A binder for this site on the DUF1801 domain-containing protein from the Terrabacteria group faces mixed chemistry: oily methionines and aromatic rings lie among charged and polar side chains. Covering the first kind is usually favorable, but covering the second strips away water whose hydrogen bonds need replacing.

Target sequence: MFETPQQYIESLPEIAQAWMNEFIDYTAAKYPQVPLVMFRQRPMFKFSDKYTEGYVMFTAASTHFTVHSMEFDLVEAMKEKLPKASFGKGSIKVKFNDEAAKPALYEYVDAVMARHGYAEAK

Starting antibody Fv: VH: QVQLVQSGAEVKKPGASVKVSCKASGYTSSNPFIHWVRQAPGQGLEWMGWILVSTGSANYAQKVQGRVTMTADTSTSTAYMDLRSLRSDDTAVYYCARDDYYRGLNVWGQGTTVTVSS VL: DIVMTQTPLSLSVTPGQPASISCKSSQSVLDGIGFNLLYWYLQKPGQPPQLLIYEGSFRASGVPDRFSGSGSGTDFTLKISRVEAEDVGIYYCMQDGETSTTFGQGTKVEIK

This is the structural model for those sequences.
């Protein structure tokens, strides 16, 4: 049972830990007004007490990294930019060997944050 | 409270088309999915597809792929399901249902009976 | 497509007794962030379906606590702790996955 974001991350393979830390560090630094909390044993940047009001969440497995949100139209928009990625309704999944995907994933995180009124910290 | 109100019953001949409307009222999220589900007399529920209203992106069940088009008009909060090349086994009650993701089909229209007969 | 299999297909229950309905999916319905994309509906006679359980185990608003859902991945159960007359109808499980949505065949529940 994972009680902290670090416990979840440390349970992952080394490459997954690197991707998780990279995106968590980026998001936490840029958007410090959004808390990183545990939700169902996973770390989530949660916009309110109710997850249904929005979030950005990162998960990883042995071969892939996934960015999750409830901004379904923004996920649709990323399909043309990420030809190697897999998509769910609210998720963008990329393999760890696809470093070229990272700029689009950052753009997606930023777009979700902007829609919810979160601006980069100065 | 979201409510879904569907268009009235239709009687059609084989080979014709039918277009059922589903108008949403009340508070809605910015990114709803609208599902279409039909039920032939005495049968279970059969999923036909969904549309993401904000983008018009749709996903159809394999059995009706090629015969169905789902559209939405955000200015009137209305979704449409157009079923073409009707056959007698398309006779069913057609439901629209709202999906607020993870929360399931939590609001259903009253149903629209479509009868296909010679 | 994911196949959803319900058992039993018909159930006759003495009022006040428990009922249990199984739903098995041909593939896991657990998503990457820990949601079971599995739902239960009741269709009472002459009515549209109504949502009972979402995400495998959470009761929808207004659903009595005698209804409970359990399970994860591929095997799910709906339980009614004490069946009442208003619980008569057809119960459906549904998966709402990434690319498709599938209903089970339905379980008709009657009072005996």
């Amino acid at each position: 049972m994972f009680e902290t974001p670090q416990q979840y991350i440390e349970s992952l393979p080394e490459i997954a830990q690197a991707w998780m830390n990279e995106f968590i560090d980026y998001t936490a630094a840029k958007y410090p007004q959004v808390p990183l909390v545990m939700f169902r044993q996973r770390p989530m940047f949660k916009f309110s007490d109710k997850y249904t009001e929005g979030y950005v969440m990162f998960t990883a497995a042995s071969t892939h990294f996934t960015v999750h949100s409830m901004e379904f139209d923004l996920v649709e928009a990323m399909k043309e930019k990420l030809p190697k990625a897999s998509f769910g309704k609210g998720s963008i999944k990329v393999k760890f060997n696809d470093e070229a995907a990272k700029p689009a994933l950052y753009e997606y995180v930023d777009a979700v944050m902007a829609r919810h009124g979160y601006a980069e910290a100065k | 409270q979201v409510q879904l109100v569907q268009s009235g019953a239709e009687v059609k001949k084989p080979g014709a088309s039918v277009k059922v409307s589903c108008k949403a009222s009340g508070y809605t999220s910015s990114n709803p999915f609208i599902h279409w589900v039909r039920q032939a007399p005495g049968q279970g529920l059969e999923w036909m597809g969904w549309i993401l209203v904000s983008t018009g992106s749709a996903n159809y069940a394999q059995k009706v792929q090629g015969r169905v088009t789902m559209t939405a008009d955000t200015s009137t909060s209305t979704a449409y399901m157009d079923l073409r090349s009707l056959r007698s086994d398309d006779t069913a009650v057609y439901y629209c249902a709202r999906d607020d993701y993870y929360r399931g089909l939590n609001v259903w229209g009253q149903g629209t009976t479509v009868t296909v007969s010679s | 497509d994911i196949v959803m299999t319900q058992t039993p297909l018909s159930l006759s229950v003495t009022p006040g007794q428990p009922a249990s309905i199984s739903c098995k999916s041909s593939q896991s319905v657990l998503d990457g962030i820990g949601f079971n994309l599995l739902y239960w509906y009741l269709q009472k006679p002459g009515q549209p379906p109504q949502l009972l359980i979402y995400e495998g185990s959470f009761r929808a608003s207004g659903v009595p606590d005698r209804f409970s859902g359990s399970g994860s991945g591929t095997d799910f159960t709906l339980k009614i702790s004490r069946v009442e007359a208003e619980d008569v109808g057809i119960y459906y499980c549904m998966q709402d996955g990434e690319t498709s949505t599938t209903f089970g065949q339905g379980t008709k529940v009657e009072i005996k």

All structures and binding effects described here are computed predictions, not measurements. Numbering runs sequentially along each chain. Binder residues are marked VH or VL, and unmarked residues belong to the target. Each variant is made from, and compared with, the current lead, initially the starting design.

## Variant 1: VL 35

Does VL phenylalanine 35 to tyrosine improve recognition of the target? No, predicted recognition worsens sharply. Either ring rests against the target's Phe39, Arg40 and Tyr51, so the contacts do not explain why an added hydroxyl costs so much.

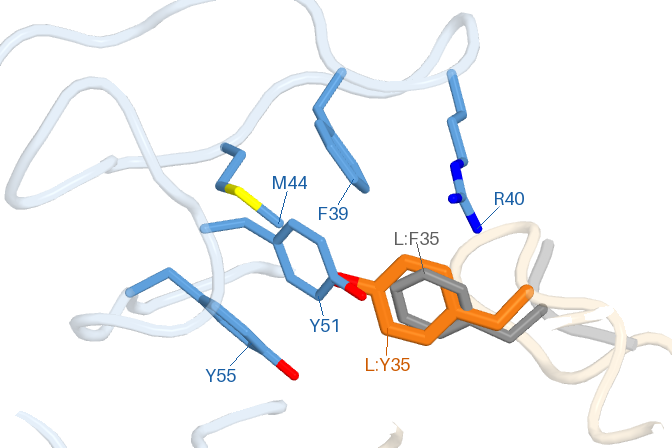
VL phenylalanine 35 to tyrosine near Phe39, Arg40 and Tyr51, with the old side chain gray, the new one orange and target residues blue. Here and below, any dashes link polar atoms that lie close in one sampled model; a bond that most other predictions lack is treated as absent in the text.

## Variant 2: VL 33

True or false: VL isoleucine 33 to methionine would outperform the current lead? True, it is predicted to bind better and becomes the current lead. Methionine keeps the contacts with Met57 and His68 and adds Tyr55, while the VL Gly32 backbone gains a hydrogen bond to Arg42. A longer, unbranched side chain probably fits this patch better.

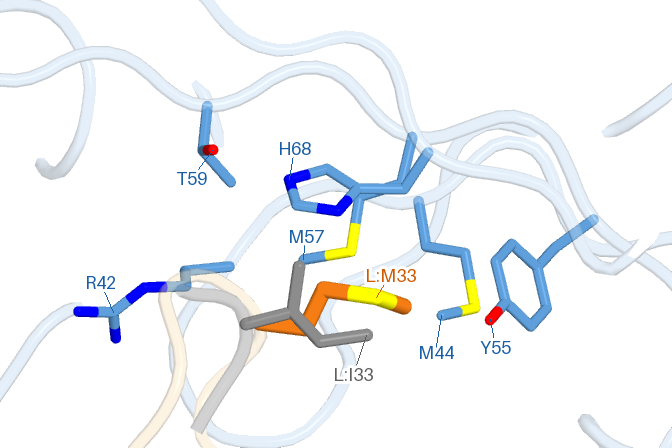
VL isoleucine 33 to methionine among target Arg42, Tyr55, Met57 and His68.

## Variant 3: VH 101 and VL 35

After VH tyrosine 101 to glutamate and VL phenylalanine 35 to methionine, does the Fv bind more or less avidly? Far less avidly, the prediction suggests. VH Tyr101 lies against Met70, Phe72 and Lys89, and VL Phe35 against Phe39, Arg40 and Tyr51. Without these rings the Fv cannot be placed reliably, and neither edit can be blamed alone.

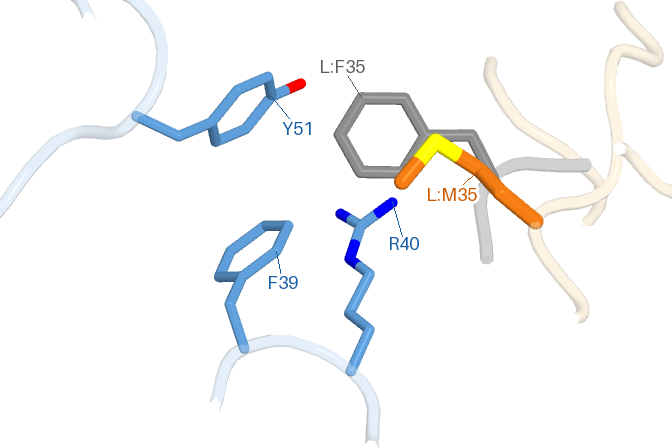
VL phenylalanine 35 to methionine, overlaid on the earlier pose beside target Phe39, Arg40 and Tyr51.

## Variant 4: VH 101

Does VH tyrosine 101 to arginine confer improved recognition? No; modelled recognition is about the same, and tyrosine stays. Arginine loses Met70 but still touches Phe72 and Lys89. Its long, flat-tipped side chain may substitute for the ring, despite bringing positive charge close to that lysine.

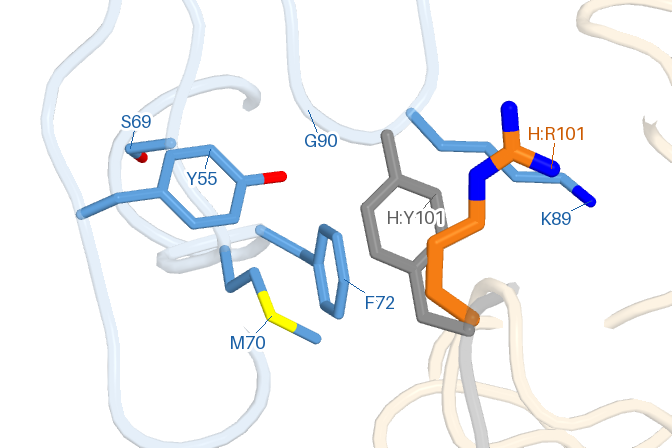
VH tyrosine 101 to arginine beside target Met70, Phe72 and Lys89.

## Variant 5: VH 102 and 103

True or false: VH tyrosine 102 to phenylalanine with VH arginine 103 to glutamine would beat the current lead? True, computed binding improves, and both edits carry forward. Either ring contacts Tyr51. Arginine grazes Tyr51 and Thr52, glutamine only Thr52, and nearby VH Tyr101 gains a hydrogen bond to the Gly90 backbone. The credit belongs to the pair.

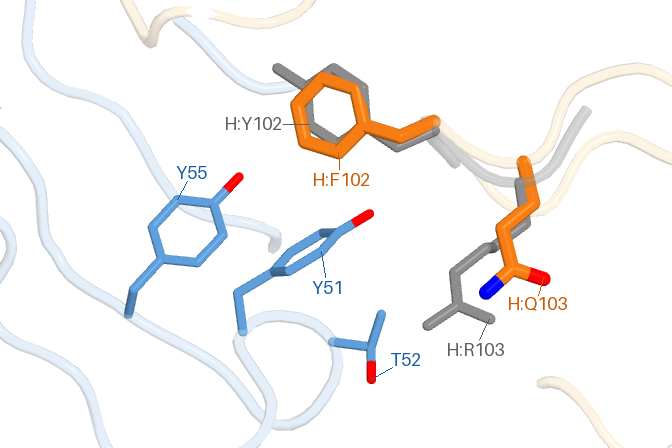
VH tyrosine 102 to phenylalanine and VH arginine 103 to glutamine near target Tyr51 and Thr52.

## Variant 6: VL 33

After VL methionine 33 to glutamate, is binding tighter or weaker? Much weaker, by prediction. Glutamate keeps His68 but leaves Tyr55 and Met57, hydrogen bonding to Thr59, His64, Thr66 and, through its backbone, Arg42. The pose shifts: despite some new contacts, VH Asn31 loses Phe72 and VH Ser57 loses Glu76. The polar bonds apparently cannot repay these losses.

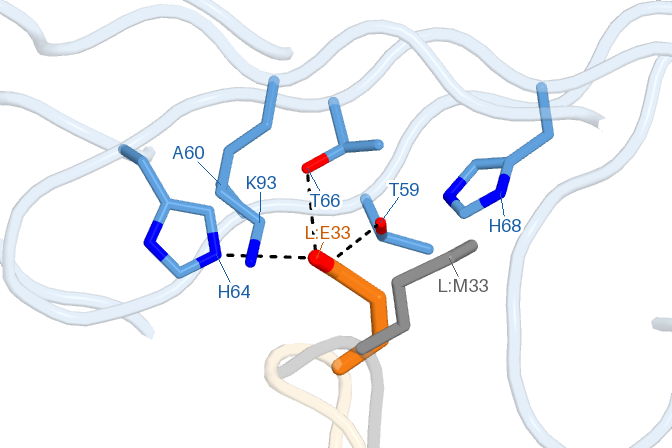
VL methionine 33 to glutamate near target Thr59, His64 and Thr66, with the old binder overlaid on the new pose.

## Variant 7: VL 33

Does returning VL methionine 33 to isoleucine improve recognition? No, predicted recognition worsens. The Tyr55 contact disappears, as do the hydrogen bonds from VL Gly32 to Arg42 and VH Tyr101 to Gly90. Being nonpolar seems insufficient here without methionine's reach.

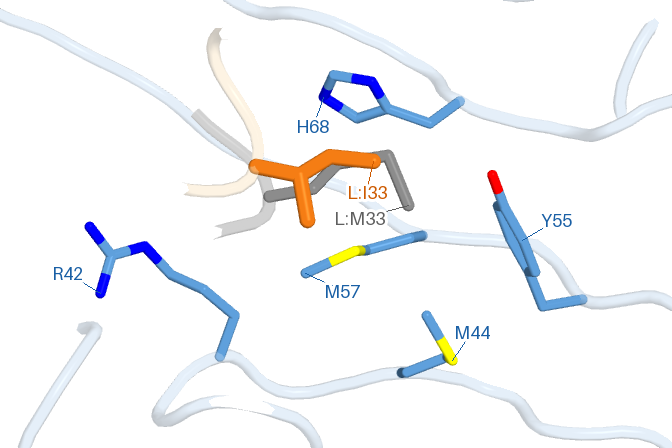
VL methionine 33 to isoleucine beside target Tyr55, Met57 and His68.

## Variant 8: VH 103 and VL 33

True or false: VH glutamine 103 to histidine with VL methionine 33 to glutamate would outperform the current lead? False, it is expected to underperform badly. No trustworthy pose emerges to show what replaces glutamine's faint touch on Thr52 or methionine's packing. The glutamate is a likely cause, given variant 6, but histidine's share is unknown.

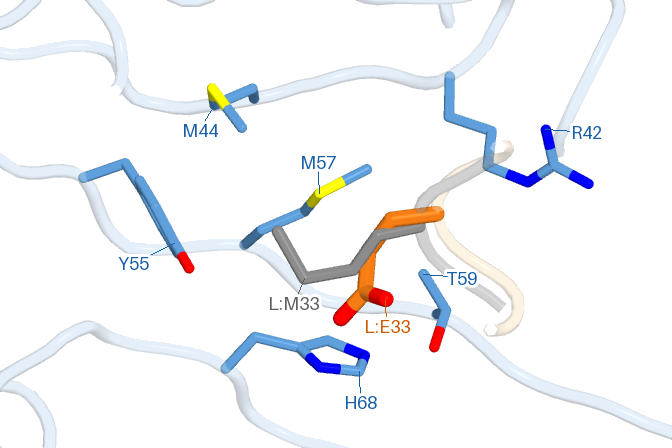
VL methionine 33 to glutamate, overlaid on the earlier pose near target Tyr55, Met57 and His68.

## Variant 9: VL 32

After VL glycine 32 to tyrosine, does the Fv bind more or less avidly? Apparently neither; modelled binding looks unchanged, and glycine stays. The backbone bond to Arg42 persists and the ring meets Thr59 and Ala61. There seems to be room here, but filling it brings no clear gain.

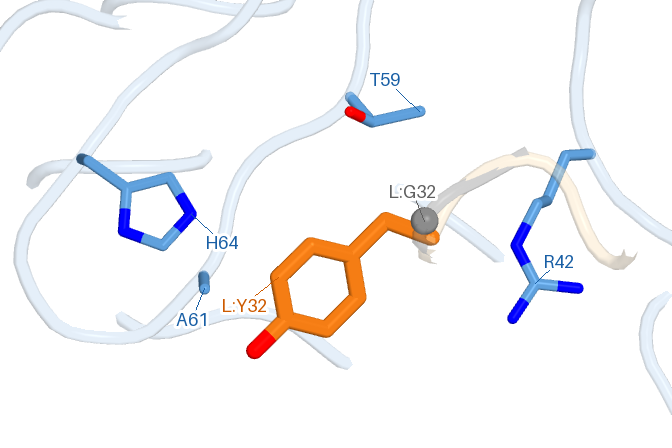
VL glycine 32 to tyrosine near target Arg42, Thr59 and Ala61.

## Variant 10: VH 33

Does VH phenylalanine 33 to arginine confer better recognition? No, predicted recognition is far worse. The original ring sits against Phe72 and Lys89, whereas the variant has no dependable binding geometry. Lost packing and repulsion from Lys89 are plausible causes.

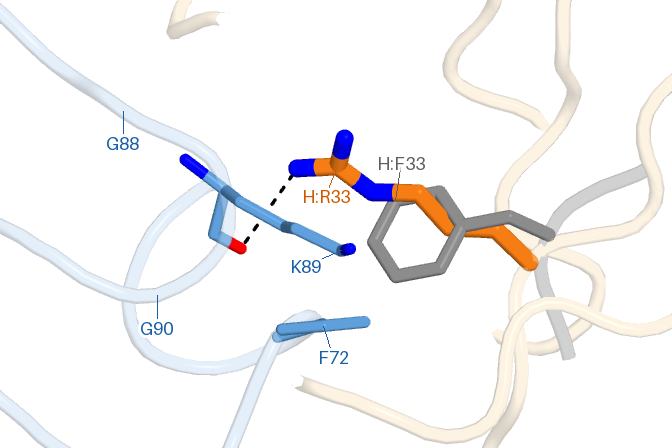
VH phenylalanine 33 to arginine beside target Phe72 and Lys89.

## Variant 11: VH 101

True or false: VH tyrosine 101 to asparagine would bind better than the current lead? False, it is predicted to underperform. Asparagine only brushes Met70, giving up Phe72, Lys89 and the bond to Gly90. Since arginine is tolerated earlier, reach may matter more than aromaticity.

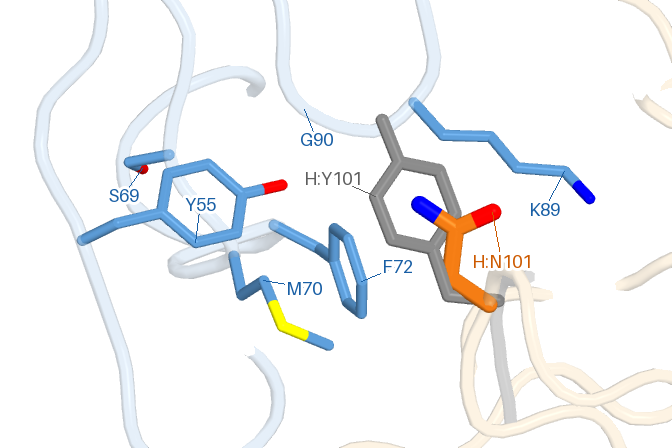
VH tyrosine 101 to asparagine near target Met70, Phe72, Lys89 and Gly90.

## Variant 12: VL 32

After VL glycine 32 to glutamate, does the Fv bind more or less avidly? More avidly, by prediction, and this becomes the current lead. The backbone still bonds to Arg42, while the carboxylate adds hydrogen bonds to Thr59, His64 and Thr66 and a salt bridge to Lys93. Variant 6 reaches the same threonines and histidine, but this edit leaves VL Met33 in place, which probably explains the difference.

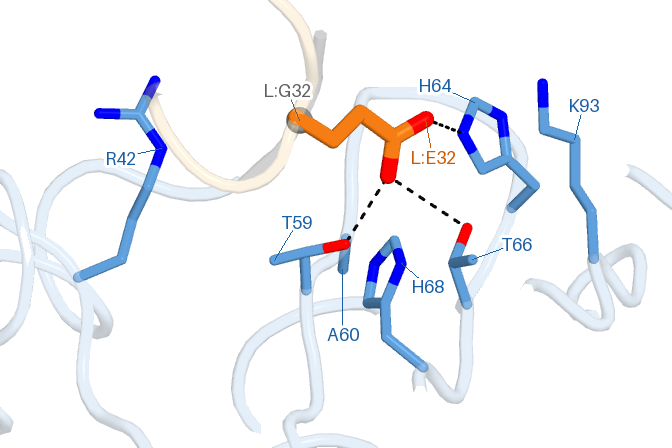
VL glycine 32 to glutamate among target Thr59, His64, Thr66 and Lys93.

## Variant 13: VH 31

Does VH asparagine 31 to serine improve recognition? No; computed recognition is essentially unaffected, so asparagine stays. Asparagine touches Phe72 and serine makes no lasting contact, suggesting that this position contributes little.

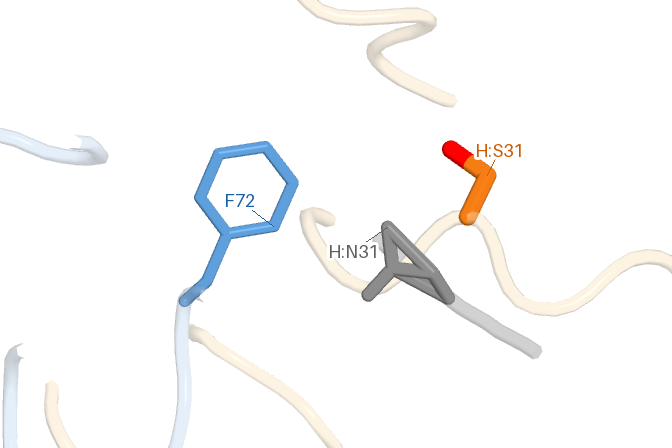
VH asparagine 31 to serine beside target Phe72.

## Variant 14: VL 35

True or false: VL phenylalanine 35 to valine would outperform the current lead? False, the two roughly tie in prediction, and phenylalanine stays. Valine keeps Phe39 but loses Arg40 and Tyr51, and VL Glu32 loses its packing against Thr59. New contacts, VH Phe102 with Tyr55 and VL Met33 with Phe39, may compensate.

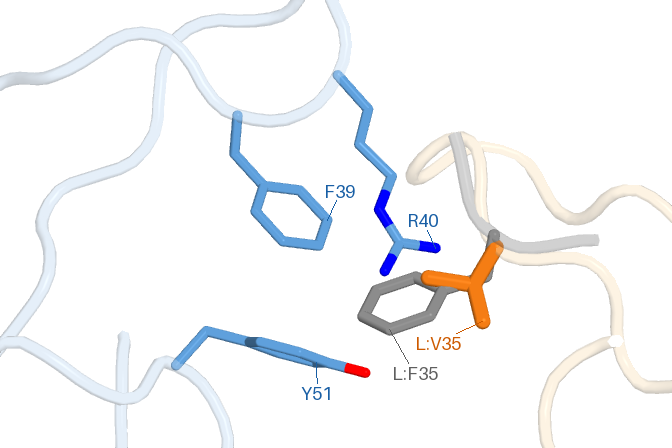
VL phenylalanine 35 to valine near target Phe39, Arg40 and Tyr51.

## Variant 15: VL 99

After VL threonine 99 to lysine, is binding tighter or weaker? Apparently neither; predicted binding holds level, and the edit is dropped. Threonine scarcely reaches Phe87, and lysine finds no steady partner. A new hydrogen bond from VH Asn31 to Asp73 brings no evident benefit.

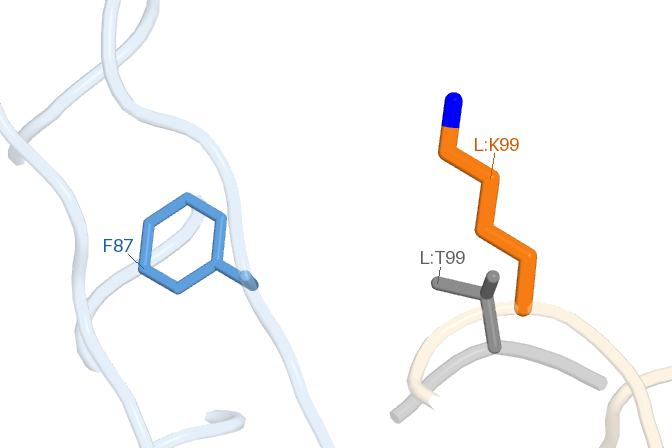
VL threonine 99 to lysine beside target Phe87.

## Variant 16: VL 33

With VL Glu32 present, does VL methionine 33 to isoleucine improve recognition? No, modelled recognition falls steeply. Isoleucine again keeps Met57 and His68 but misses Tyr55, and added contacts of VH Gln103 with Thr52 and VL Phe58 with Arg40 do not rescue it. The contacts leave unexplained why the drop exceeds that of variant 7.

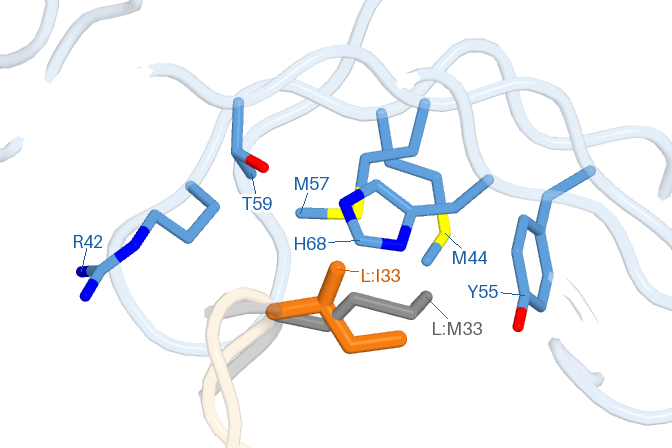
VL methionine 33 to isoleucine among target Tyr55, Met57 and His68.

## What the predictions favor

Variant 12 is the best design overall, predicted to bind far better than the start. It carries VH Phe102, VH Gln103, VL Glu32 and VL Met33.

Final sequence: VH: QVQLVQSGAEVKKPGASVKVSCKASGYTSSNPFIHWVRQAPGQGLEWMGWILVSTGSANYAQKVQGRVTMTADTSTSTAYMDLRSLRSDDTAVYYCARDDYFQGLNVWGQGTTVTVSS VL: DIVMTQTPLSLSVTPGQPASISCKSSQSVLDEMGFNLLYWYLQKPGQPPQLLIYEGSFRASGVPDRFSGSGSGTDFTLKISRVEAEDVGIYYCMQDGETSTTFGQGTKVEIK

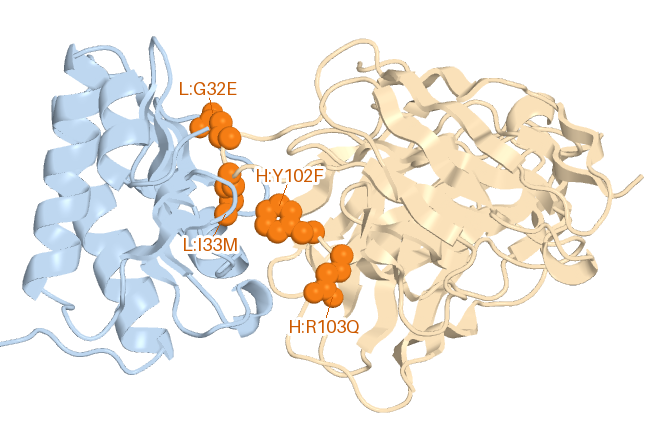
The final complex, with the target pale blue, the binder pale orange and side chains that differ from the start as orange spheres.

The predictions favor a carboxylate at VL 32, facing Thr59, His64, Thr66 and Lys93, beside a long, flexible, nonpolar side chain at VL 33 for Tyr55, Met57 and His68. Around Phe72 and Lys89, they favor phenylalanine at VH 33 and a large side chain at VH 101. VH Phe102 and VH Gln103 are favored as a pair. Modelled salt bridges from VH Asp99 and VL Asp96 to Lys89, and from VL Glu55 to Arg40, also span the interface, though no edit tests them.

VH 31 and VL 99 appear tolerant, and VL 35 accepts nonpolar phenylalanine or valine. The predictions argue against tyrosine at VL 35, isoleucine or glutamate at VL 33, arginine at VH 33, and a short polar side chain at VH 101.